An arginine projected from a loop at the binding site on nitrogen regulatory protein P-II from Sebaldella, offering a positive charge and hydrogen-bond donors beside a largely hydrophobic patch. The binder was a nanobody. All structures and effects on binding described here came from prediction, not from laboratory measurement.

Target sequence: MKEVKILFASYLLDTVVSEIKESGVERYLILSKITGQWRKDLKHFDNHVWPGTDSMLLLIVEDEQAQEIVDVVRKIKDDLSDRIALAVIVTPIDAVVF

Starting nanobody: QVQLQESGGGLVQAGGSLRLSCAASGRTGFLQVMGWFRQAPGKEREFVATISLSDGSTYYTDSVKGRFTISRDNAKNTVYLQMNSLKPDDTAVYYCAASVVPFGPYSEEDFYDYWGQGTQVTVSS

Here is the predicted structure of the unmutated complex.
């Protein structure tokens, strides 16, 4: 099993959730109102200078499903402007208890 | 990939009205803003109007305020430009534009990621 973190600008939440549901994802957690910097010209600090926030989806999925999610994110980045704040991180899980 | 297709251009007498449409197709779920620019013969392309696809906020260049209305149909990924009280000075090719980010300098071409091919509007006196 894999832990998958999808990070993105908060205005993309509904769209990212829709994309991962097409991969059969049913269990996810949302971390909201994240602030920070992706690069010098892409920042979200929820203020007048750098408006907006980021969000993260936390997923616990099977290995095949994790690969599908990575492929979806890669395709989105290939198809769209590099101005979209979107990333995916996949880590193996040593243990999980539900 | 996003494609934008304008329609509704044509010839109209001064004081008349036209409604332009712009249909977005492809991976449209990431679009945040859509708008209209125009280019008259021998002039640079200029901003006309923009609408946020998330909250419906609108912005207009001063010369069209009170005469033009931008609106959206999120169910079909289509935006409209209702042009009333048309003047000969409104004669131009009208271009649809779309951005994948929600905030920025809406009047600048570099804010927009995708562009249509344009539709001709001609206002006769």
């Amino acid at each position: 099993m894999k832990e998958v973190k999808i990070l993105f600008a908060s205005y993309l939440l509904d769209t990212v959730v829709s994309e991962i549901k097409e991969s059969g994802v049913e269990r996810y957690l949302i971390l909201s109102k994240i602030t920070g910097q992706w690069r010098k010209d892409l920042k979200h600090f929820d203020n007048h200078v750098w408006p907006g926030t980021d969000s993260m989806l936390l997923l616990i999925v099977e290995d095949e499903q994790a690969q599908e999610i990575v492929d979806v994110v890669r395709k989105i980045k290939d198809d769209l402007s590099d101005r979209i704040a979107l990333a995916v991180i996949v880590t193996p899980i040593d243990a999980v208890v539900f | 990939q996003v494609q934008l297709q304008e329609s509704g251009g044509g010839l109209v007498q001064a004081g008349g009205s036209l409604r332009l449409s712009c249909a977005a197709s492809g991976r449209t779920g990431f679009l945040q803003v859509m708008g209209w620019f125009r280019q008259a013969p021998g002039k640079e392309r200029e901003f006309v109007a923009t609408i946020s696809l998330s909250d419906g906020s609108t912005y207009y260049t001063d010369s069209v305020k009170g005469r033009f209305t931008i609106s959206r149909d999120n169910a079909k990924n289509t935006v409209y430009l209702q042009m009333n009280s048309l003047k000969p000075d409104d004669t131009a090719v009208y271009y649809c534009a779309a951005s994948v980010v929600p905030f920025g300098p809406y009047s600048e071409e570099d804010f927009y990621d995708y562009w249509g091919q344009g539709t001709q509007v001609t206002v006769s006196s």

Numbering runs sequentially along each chain, without an antibody scheme. The nanobody's CDR1 lay against the target's helices, while CDR3 met that arginine, Arg83, and the helical Tyr11. Each candidate was made from, and compared with, the best design so far, called the incumbent.

## Candidate 1: Ser99

Mutating serine 99 to threonine in CDR3 had a negative predicted effect. Ser99 had hydrogen-bonded to the target's Arg83, but the candidate yielded no reliable binding geometry. Threonine keeps the hydroxyl, so its extra methyl group may have crowded the position. The starting design remained the incumbent.

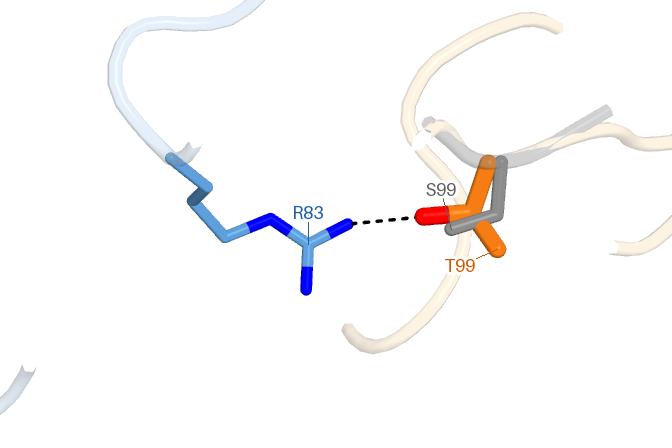
Serine 99 to threonine near Arg83, with the old side chain gray, the new one orange and the target's residues blue. Only one of the repeated predictions is pictured each time, with dashes for its possible hydrogen bonds; the text goes by what most predictions agree on, which may be fewer bonds.

## Candidate 2: Gly29 and Phe30

Glycine 29 to asparagine and phenylalanine 30 to tryptophan, both in CDR1, were together computed to be favorable. Position 29 kept its backbone hydrogen bond to the target's Thr15. Phe30 had rested against the target's Leu12, Thr15, Ile76, Leu80 and Ile84; Trp30 retained these, reached Leu86, and both touched and hydrogen-bonded to Glu19. The indole, larger and bearing an NH donor, plausibly suited a hydrophobic pocket with an acidic rim, though this candidate did not separate the mutations. Both were carried forward.

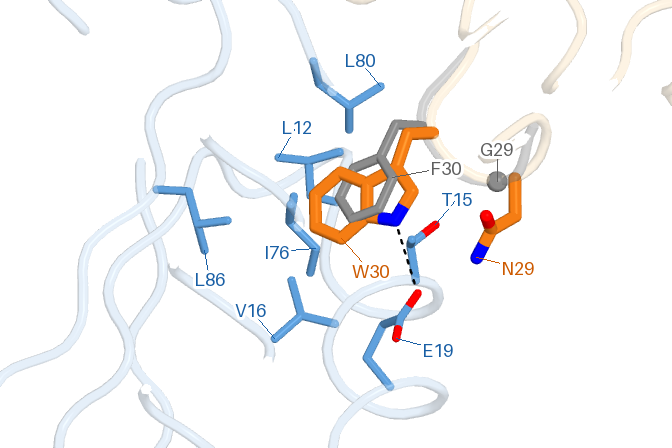
Phenylalanine 30 to tryptophan and glycine 29 to asparagine, with the target's Leu12, Thr15, Glu19 and Leu86 among the residues drawn.

## Candidate 3: Phe111

Phenylalanine 111 to tryptophan in CDR3 was predicted to be tolerated, with no clear gain. Either residue bonded to the target's Arg83 through its backbone, so the larger ring added no direct contact. Elsewhere, the binder's Phe103 settled against the target's Tyr11, Pro51 and Gly52, while its Val100 lost touch with Ser81. The incumbent stood.

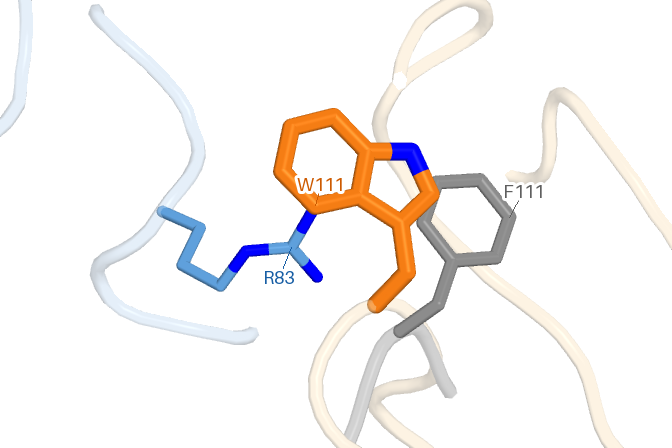
Phenylalanine 111 to tryptophan beside the target's Arg83.

## Candidate 4: Asn29 and Ser99

Asparagine 29 to glycine in CDR1, with serine 99 to aspartate in CDR3, was predicted to be severely damaging and was dropped. The incumbent's bonds from these positions to the target's Thr15 and Arg83 gave way to an uncertain complex. Gly29 had been compatible with the starting pose, which cast suspicion on aspartate despite its charge complementing arginine, but neither mutation was tested alone.

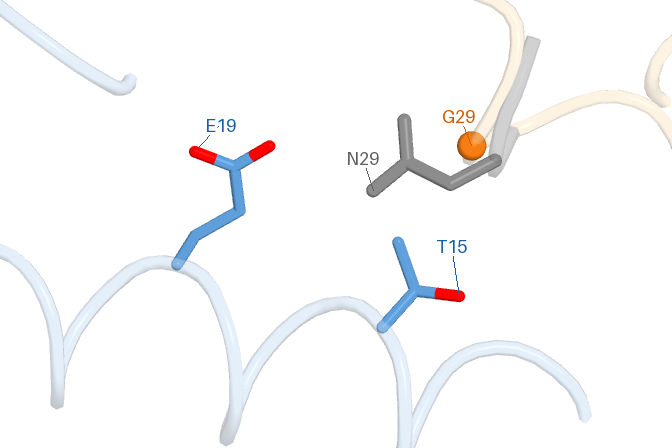
Asparagine 29 to glycine near the target's Thr15 and Glu19, with the variant laid onto the earlier design's pose.

## Candidate 5: Ser99 and Val101

With serine 99 to arginine and valine 101 to leucine, both in CDR3, the nanobody was predicted to bind much more weakly. Ser99 had bonded to the target's Arg83 and Val101 had leaned against it; the candidate could not be placed with confidence. Added bulk and a like charge beside Arg83 were both plausible causes. Neither mutation was kept.

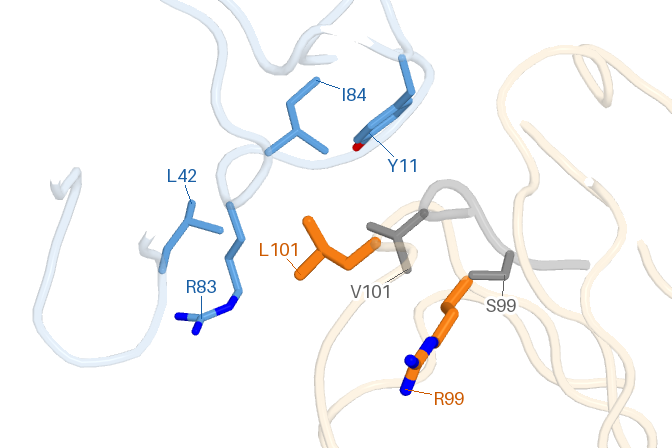
Valine 101 to leucine and serine 99 to arginine, with the target's Tyr11, Leu42, Arg83 and Ile84.

## Candidate 6: Ser99

The predicted effect of serine 99 to tryptophan was strongly negative, and serine stayed. A bulky ring replaced the hydroxyl that had met the target's Arg83, and no dependable pose emerged. Every replacement tried here was larger than serine, suggesting that this CDR3 position had little spare room.

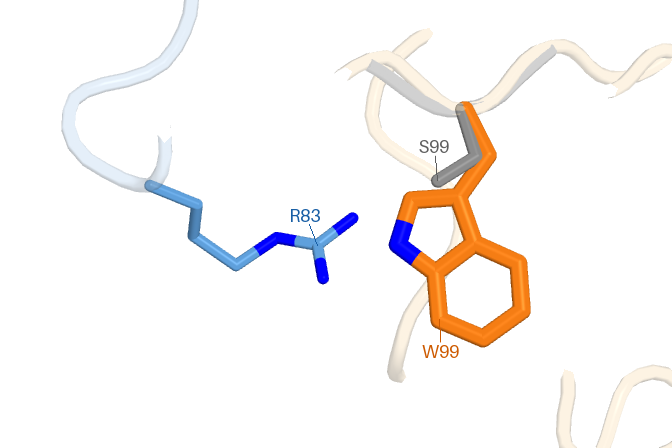
Serine 99 to tryptophan near the target's Arg83, with the variant laid onto the earlier design's pose.

## Candidate 7: Asn29 and Gln32

Asparagine 29 to threonine and glutamine 32 to asparagine, both in CDR1, were computed to be highly unfavorable and were discarded. Asn29 had bonded to the target's Thr15 through its backbone, and Gln32 had lain against Tyr11. Branching at 29 might have strained the loop, or the shorter amide at 32 might have fallen short, but the modelled complex was too uncertain to say.

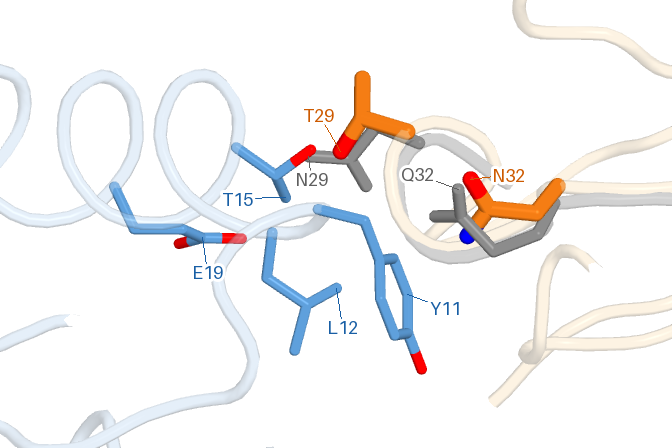
Asparagine 29 to threonine and glutamine 32 to asparagine, with the target's Tyr11, Leu12, Thr15 and Glu19.

## Candidate 8: Arg27 and Asp113

Arginine 27 to asparagine in CDR1 and aspartate 113 to asparagine in CDR3 were predicted to be very damaging. Arg27 had formed salt bridges with the target's Glu19 and Asp79 and lain against Ile76 and Leu80. Asp113 had paired with Arg83 and hydrogen-bonded to Ser81. Small neutral amides could replace neither the ion pairs nor arginine's reach, which may explain why no credible pose remained. The incumbent was retained.

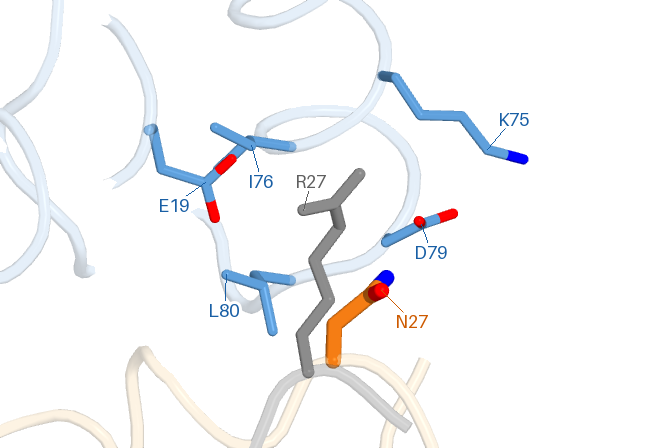
Arginine 27 to asparagine near the target's Glu19, Asp79 and Leu80, with the variant laid onto the earlier design's pose.

## Candidate 9: Val100

Valine 100 to asparagine in CDR3 gave a candidate predicted to bind far more weakly, so valine stayed. Val100 had made a backbone hydrogen bond to the target's Tyr11 and nestled against Ser81 and Ile84. With asparagine, the placement became unreliable, probably because a polar amide was a poor partner for Ile84's hydrocarbon surface.

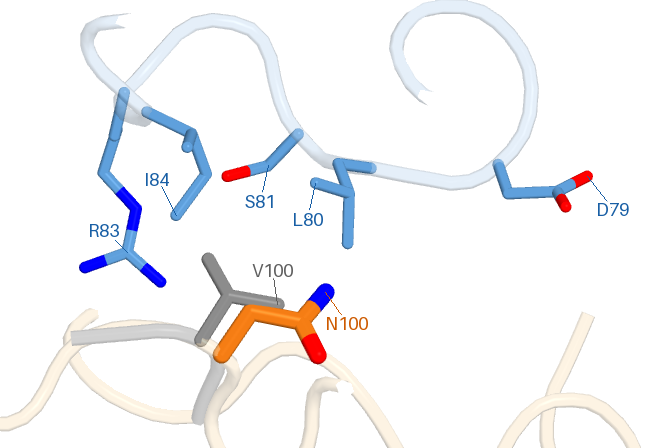
Valine 100 to asparagine, with the target's Asp79, Leu80, Ser81, Arg83 and Ile84.

## Candidate 10: Trp30, Phe111, Asp113 and Tyr114

Tryptophan 30 to phenylalanine in CDR1 accompanied phenylalanine 111 to methionine, aspartate 113 to tyrosine and tyrosine 114 to methionine in CDR3. The predicted effect was sharply negative, and none was kept. The mutations removed the groups that had bonded to the target's Glu19 (Trp30), Arg83 (Asp113) and Ser81 backbone (Tyr114); Phe111 had bonded only through its own backbone. With no trustworthy pose, the loss could not be apportioned.

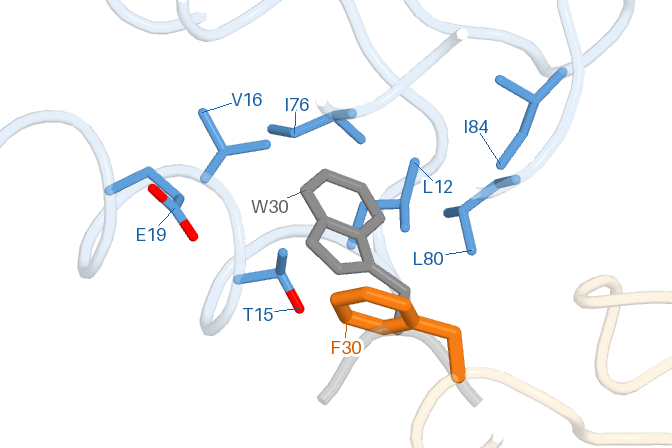
Tryptophan 30 to phenylalanine among target residues including Leu12, Glu19, Ile76 and Leu80.

## Candidate 11: Arg27, Asn29, Gln32 and Ser99

Arginine 27 to glutamate, asparagine 29 to histidine and glutamine 32 to arginine in CDR1, plus serine 99 to arginine in CDR3, were computed to be strongly unfavorable. No convincing pose replaced the old contacts with the target's helices and Arg83. Glu27 would have faced the acidic Glu19 and Asp79, and Arg99 the basic Arg83, so repulsion was a possible contributor. The incumbent held.

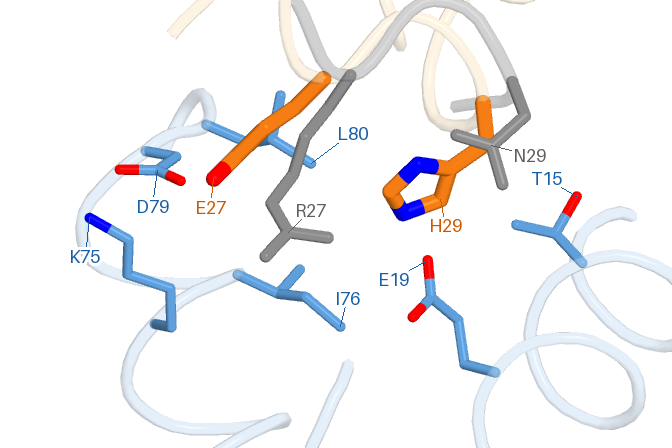
Arginine 27 to glutamate and asparagine 29 to histidine near the target's Thr15, Glu19 and Asp79, with the variant laid onto the earlier design's pose.

## Candidate 12: Arg27, Asn29, Val101 and Tyr112

This candidate combined arginine 27 to tyrosine and asparagine 29 to leucine in CDR1 with valine 101 to tyrosine and tyrosine 112 to lysine in CDR3. It was predicted to bind much more weakly and was set aside. Arg27 and Asn29 had engaged the target's helices, while Val101 had rested on Arg83 and Tyr112 had merely grazed it. Bulk or positive charge near Arg83 might have interfered, but the unresolved pose implicated no single mutation.

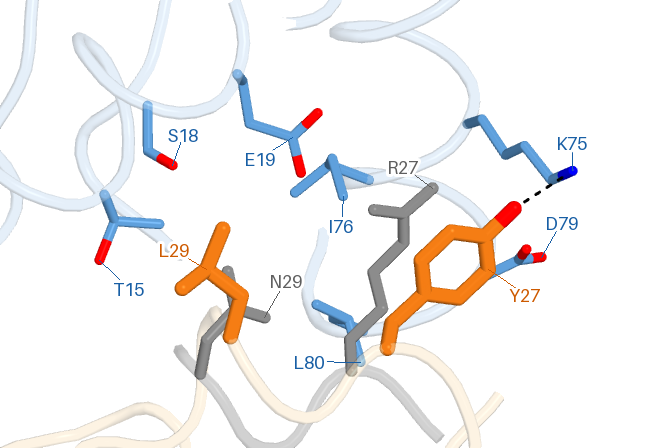
Arginine 27 to tyrosine and asparagine 29 to leucine, with target residues including Thr15, Glu19, Asp79 and Leu80.

## Candidate 13: Phe111

Phenylalanine 111 to glutamate in CDR3 was predicted to be advantageous. Glu111 preserved the backbone bond to the target's Arg83 and added a salt bridge with it. The binder's Ser99 lost its bond to Arg83, and Phe103 came against Tyr11, Pro51 and Gly52. Those Phe103 contacts had also appeared with Trp111 without benefit, making the new ion pair the likelier explanation. This candidate became the incumbent.

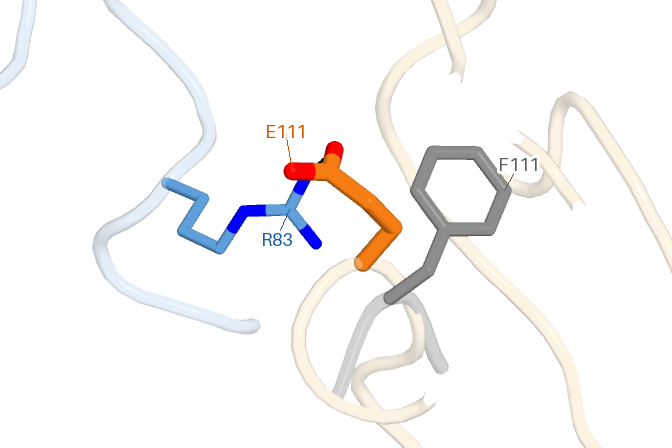
Phenylalanine 111 to glutamate beside the target's Arg83.

## Candidate 14: Trp30 and Val101

For tryptophan 30 to leucine in CDR1 with valine 101 to tyrosine in CDR3, the predicted effect was heavily negative. Trp30 had occupied the target's hydrophobic pocket, now including Val16, and Val101 had touched Arg83; the candidate had no well-defined placement. Leucine may have underfilled the pocket, or tyrosine may have crowded the arginine. Both were rejected.

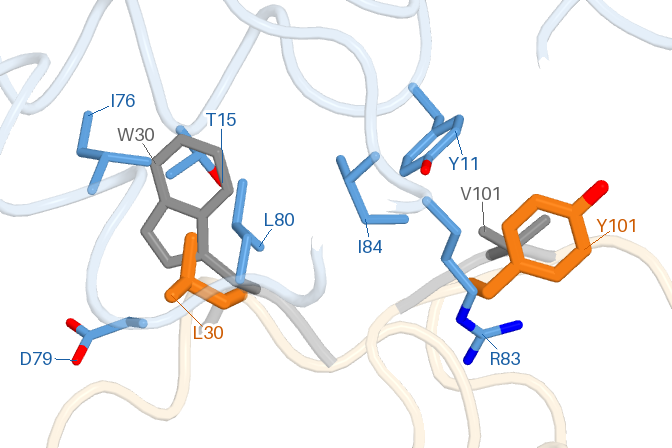
Tryptophan 30 to leucine and valine 101 to tyrosine, with target residues including Thr15, Ile76, Leu80 and Arg83.

## Candidate 15: Arg27, Thr28, Ser52 and Ser54

Arginine 27 to tyrosine and threonine 28 to alanine in CDR1 came with serine 52 to alanine and serine 54 to lysine in CDR2. The candidate was predicted to bind more tightly and became the incumbent.

Arg27 had paired with the target's Glu19 and Asp79 but sat near the like-charged Lys75. Tyr27 instead hydrogen-bonded to Asp79 and lay against it and Leu80, perhaps preserving packing while relieving repulsion. Positions 28 and 52 made no lasting target contact before or after, and Lys54 only brushed Tyr11. The binder's Ser99 regained its bond to Arg83, while Asp113 lost some packing there. No mutation could be credited alone, particularly as Tyr27 had also featured in candidate 12.

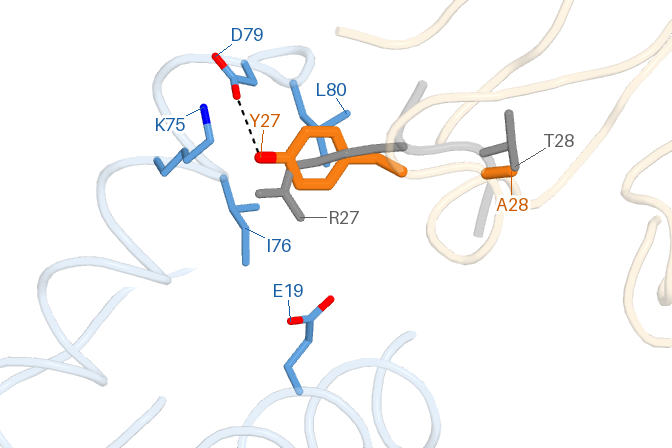
Arginine 27 to tyrosine and threonine 28 to alanine, with the target's Glu19, Lys75, Ile76, Asp79 and Leu80.

## Candidate 16: Trp30

On its own, tryptophan 30 to phenylalanine in CDR1 was computed to be unfavorable. The smaller ring stayed in the pocket but lost the target's Val16 and Leu86 and the hydrogen bond to Glu19. The binder's Asn29 picked up a bond to Glu19 and packing on Thr15, while Tyr27 lost its bond to Asp79. The comparison supported a contribution from the indole itself, and Trp30 stayed.

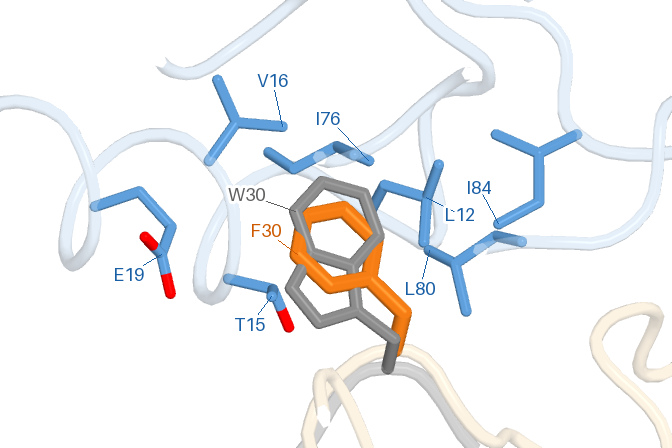
Tryptophan 30 to phenylalanine, with target residues including Leu12, Val16, Glu19 and Ile84.

## Candidate 17: Trp30

Tryptophan 30 to histidine was predicted to be severely damaging and was not adopted. Where the indole had anchored CDR1 in the target's pocket, histidine gave no reliable pose. It can also donate a hydrogen bond, but is smaller and more polar, suggesting that hydrophobic bulk mattered more than a donor for Glu19.

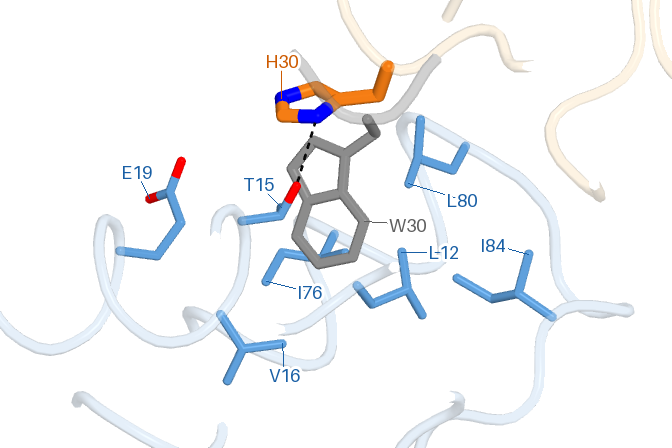
Tryptophan 30 to histidine, with target residues including Leu12, Glu19, Ile76 and Leu80.

## Candidate 18: Asn29

The predicted effect of asparagine 29 to lysine in CDR1 was essentially neutral. Lys29 kept the backbone bond to the target's Thr15, lay along Thr15 and Glu19, hydrogen-bonded to Ser18 and formed salt bridges with Glu19 and Glu22. The binder's Gln1 also touched Asp79. These added contacts did not explain the unchanged outcome, although ordering and desolvating a flexible lysine can offset such gains. Asn29 was retained.

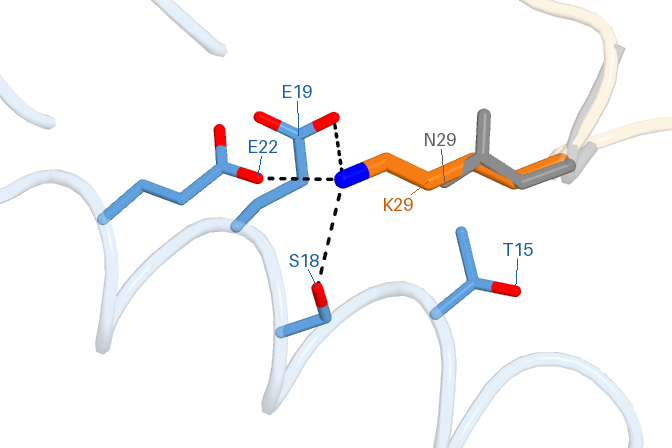
Asparagine 29 to lysine, with the target's Thr15, Ser18, Glu19 and Glu22.

## What the predictions favored

The best design overall was candidate 15, which had a confidently modelled interface and was predicted to bind far more tightly than the start. It carried Tyr27, Ala28, Asn29, Trp30, Ala52, Lys54 and Glu111.

Final nanobody: QVQLQESGGGLVQAGGSLRLSCAASGYANWLQVMGWFRQAPGKEREFVATIALKDGSTYYTDSVKGRFTISRDNAKNTVYLQMNSLKPDDTAVYYCAASVVPFGPYSEEDEYDYWGQGTQVTVSS

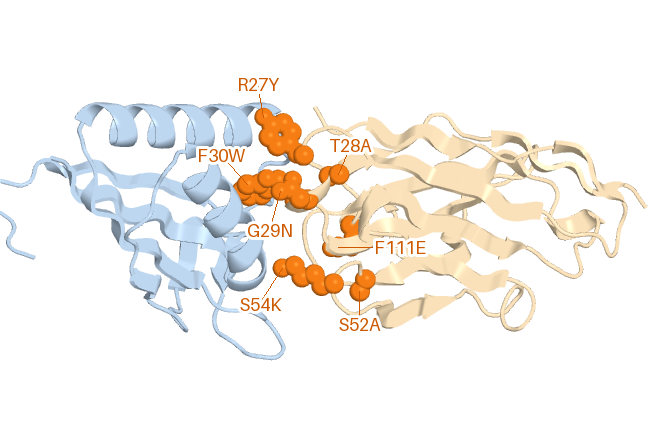
The whole final complex, with the target pale blue, the binder pale orange and side chains that differ from the start as orange spheres.

In CDR1, the predictions favored a large aromatic at 30, with tryptophan filling the target's hydrophobic pocket and bonding to Glu19. Tyrosine at 27 suited the target's Asp79 and Leu80, though it was never tested alone. Position 29 held Thr15 through its backbone and gained nothing from lysine's charge.

In CDR3, they favored acidic residues at 111 and 113 around the target's Arg83, a small serine at 99 and a compact hydrophobe at 100 against Ile84. The binder's Val101 rested on Arg83, Tyr114 bonded to the Ser81 backbone, and Pro102 and Phe103 joined CDR1's Gln32 in covering Tyr11.

The clearest changes to avoid were enlarging residue 99, making 100 polar and shrinking 30. Combined mutations also counted, less certainly, against extra bulk at 101, losing the acid at 113, positive charge near the target's Arg83 and negative charge facing its Glu19 and Asp79.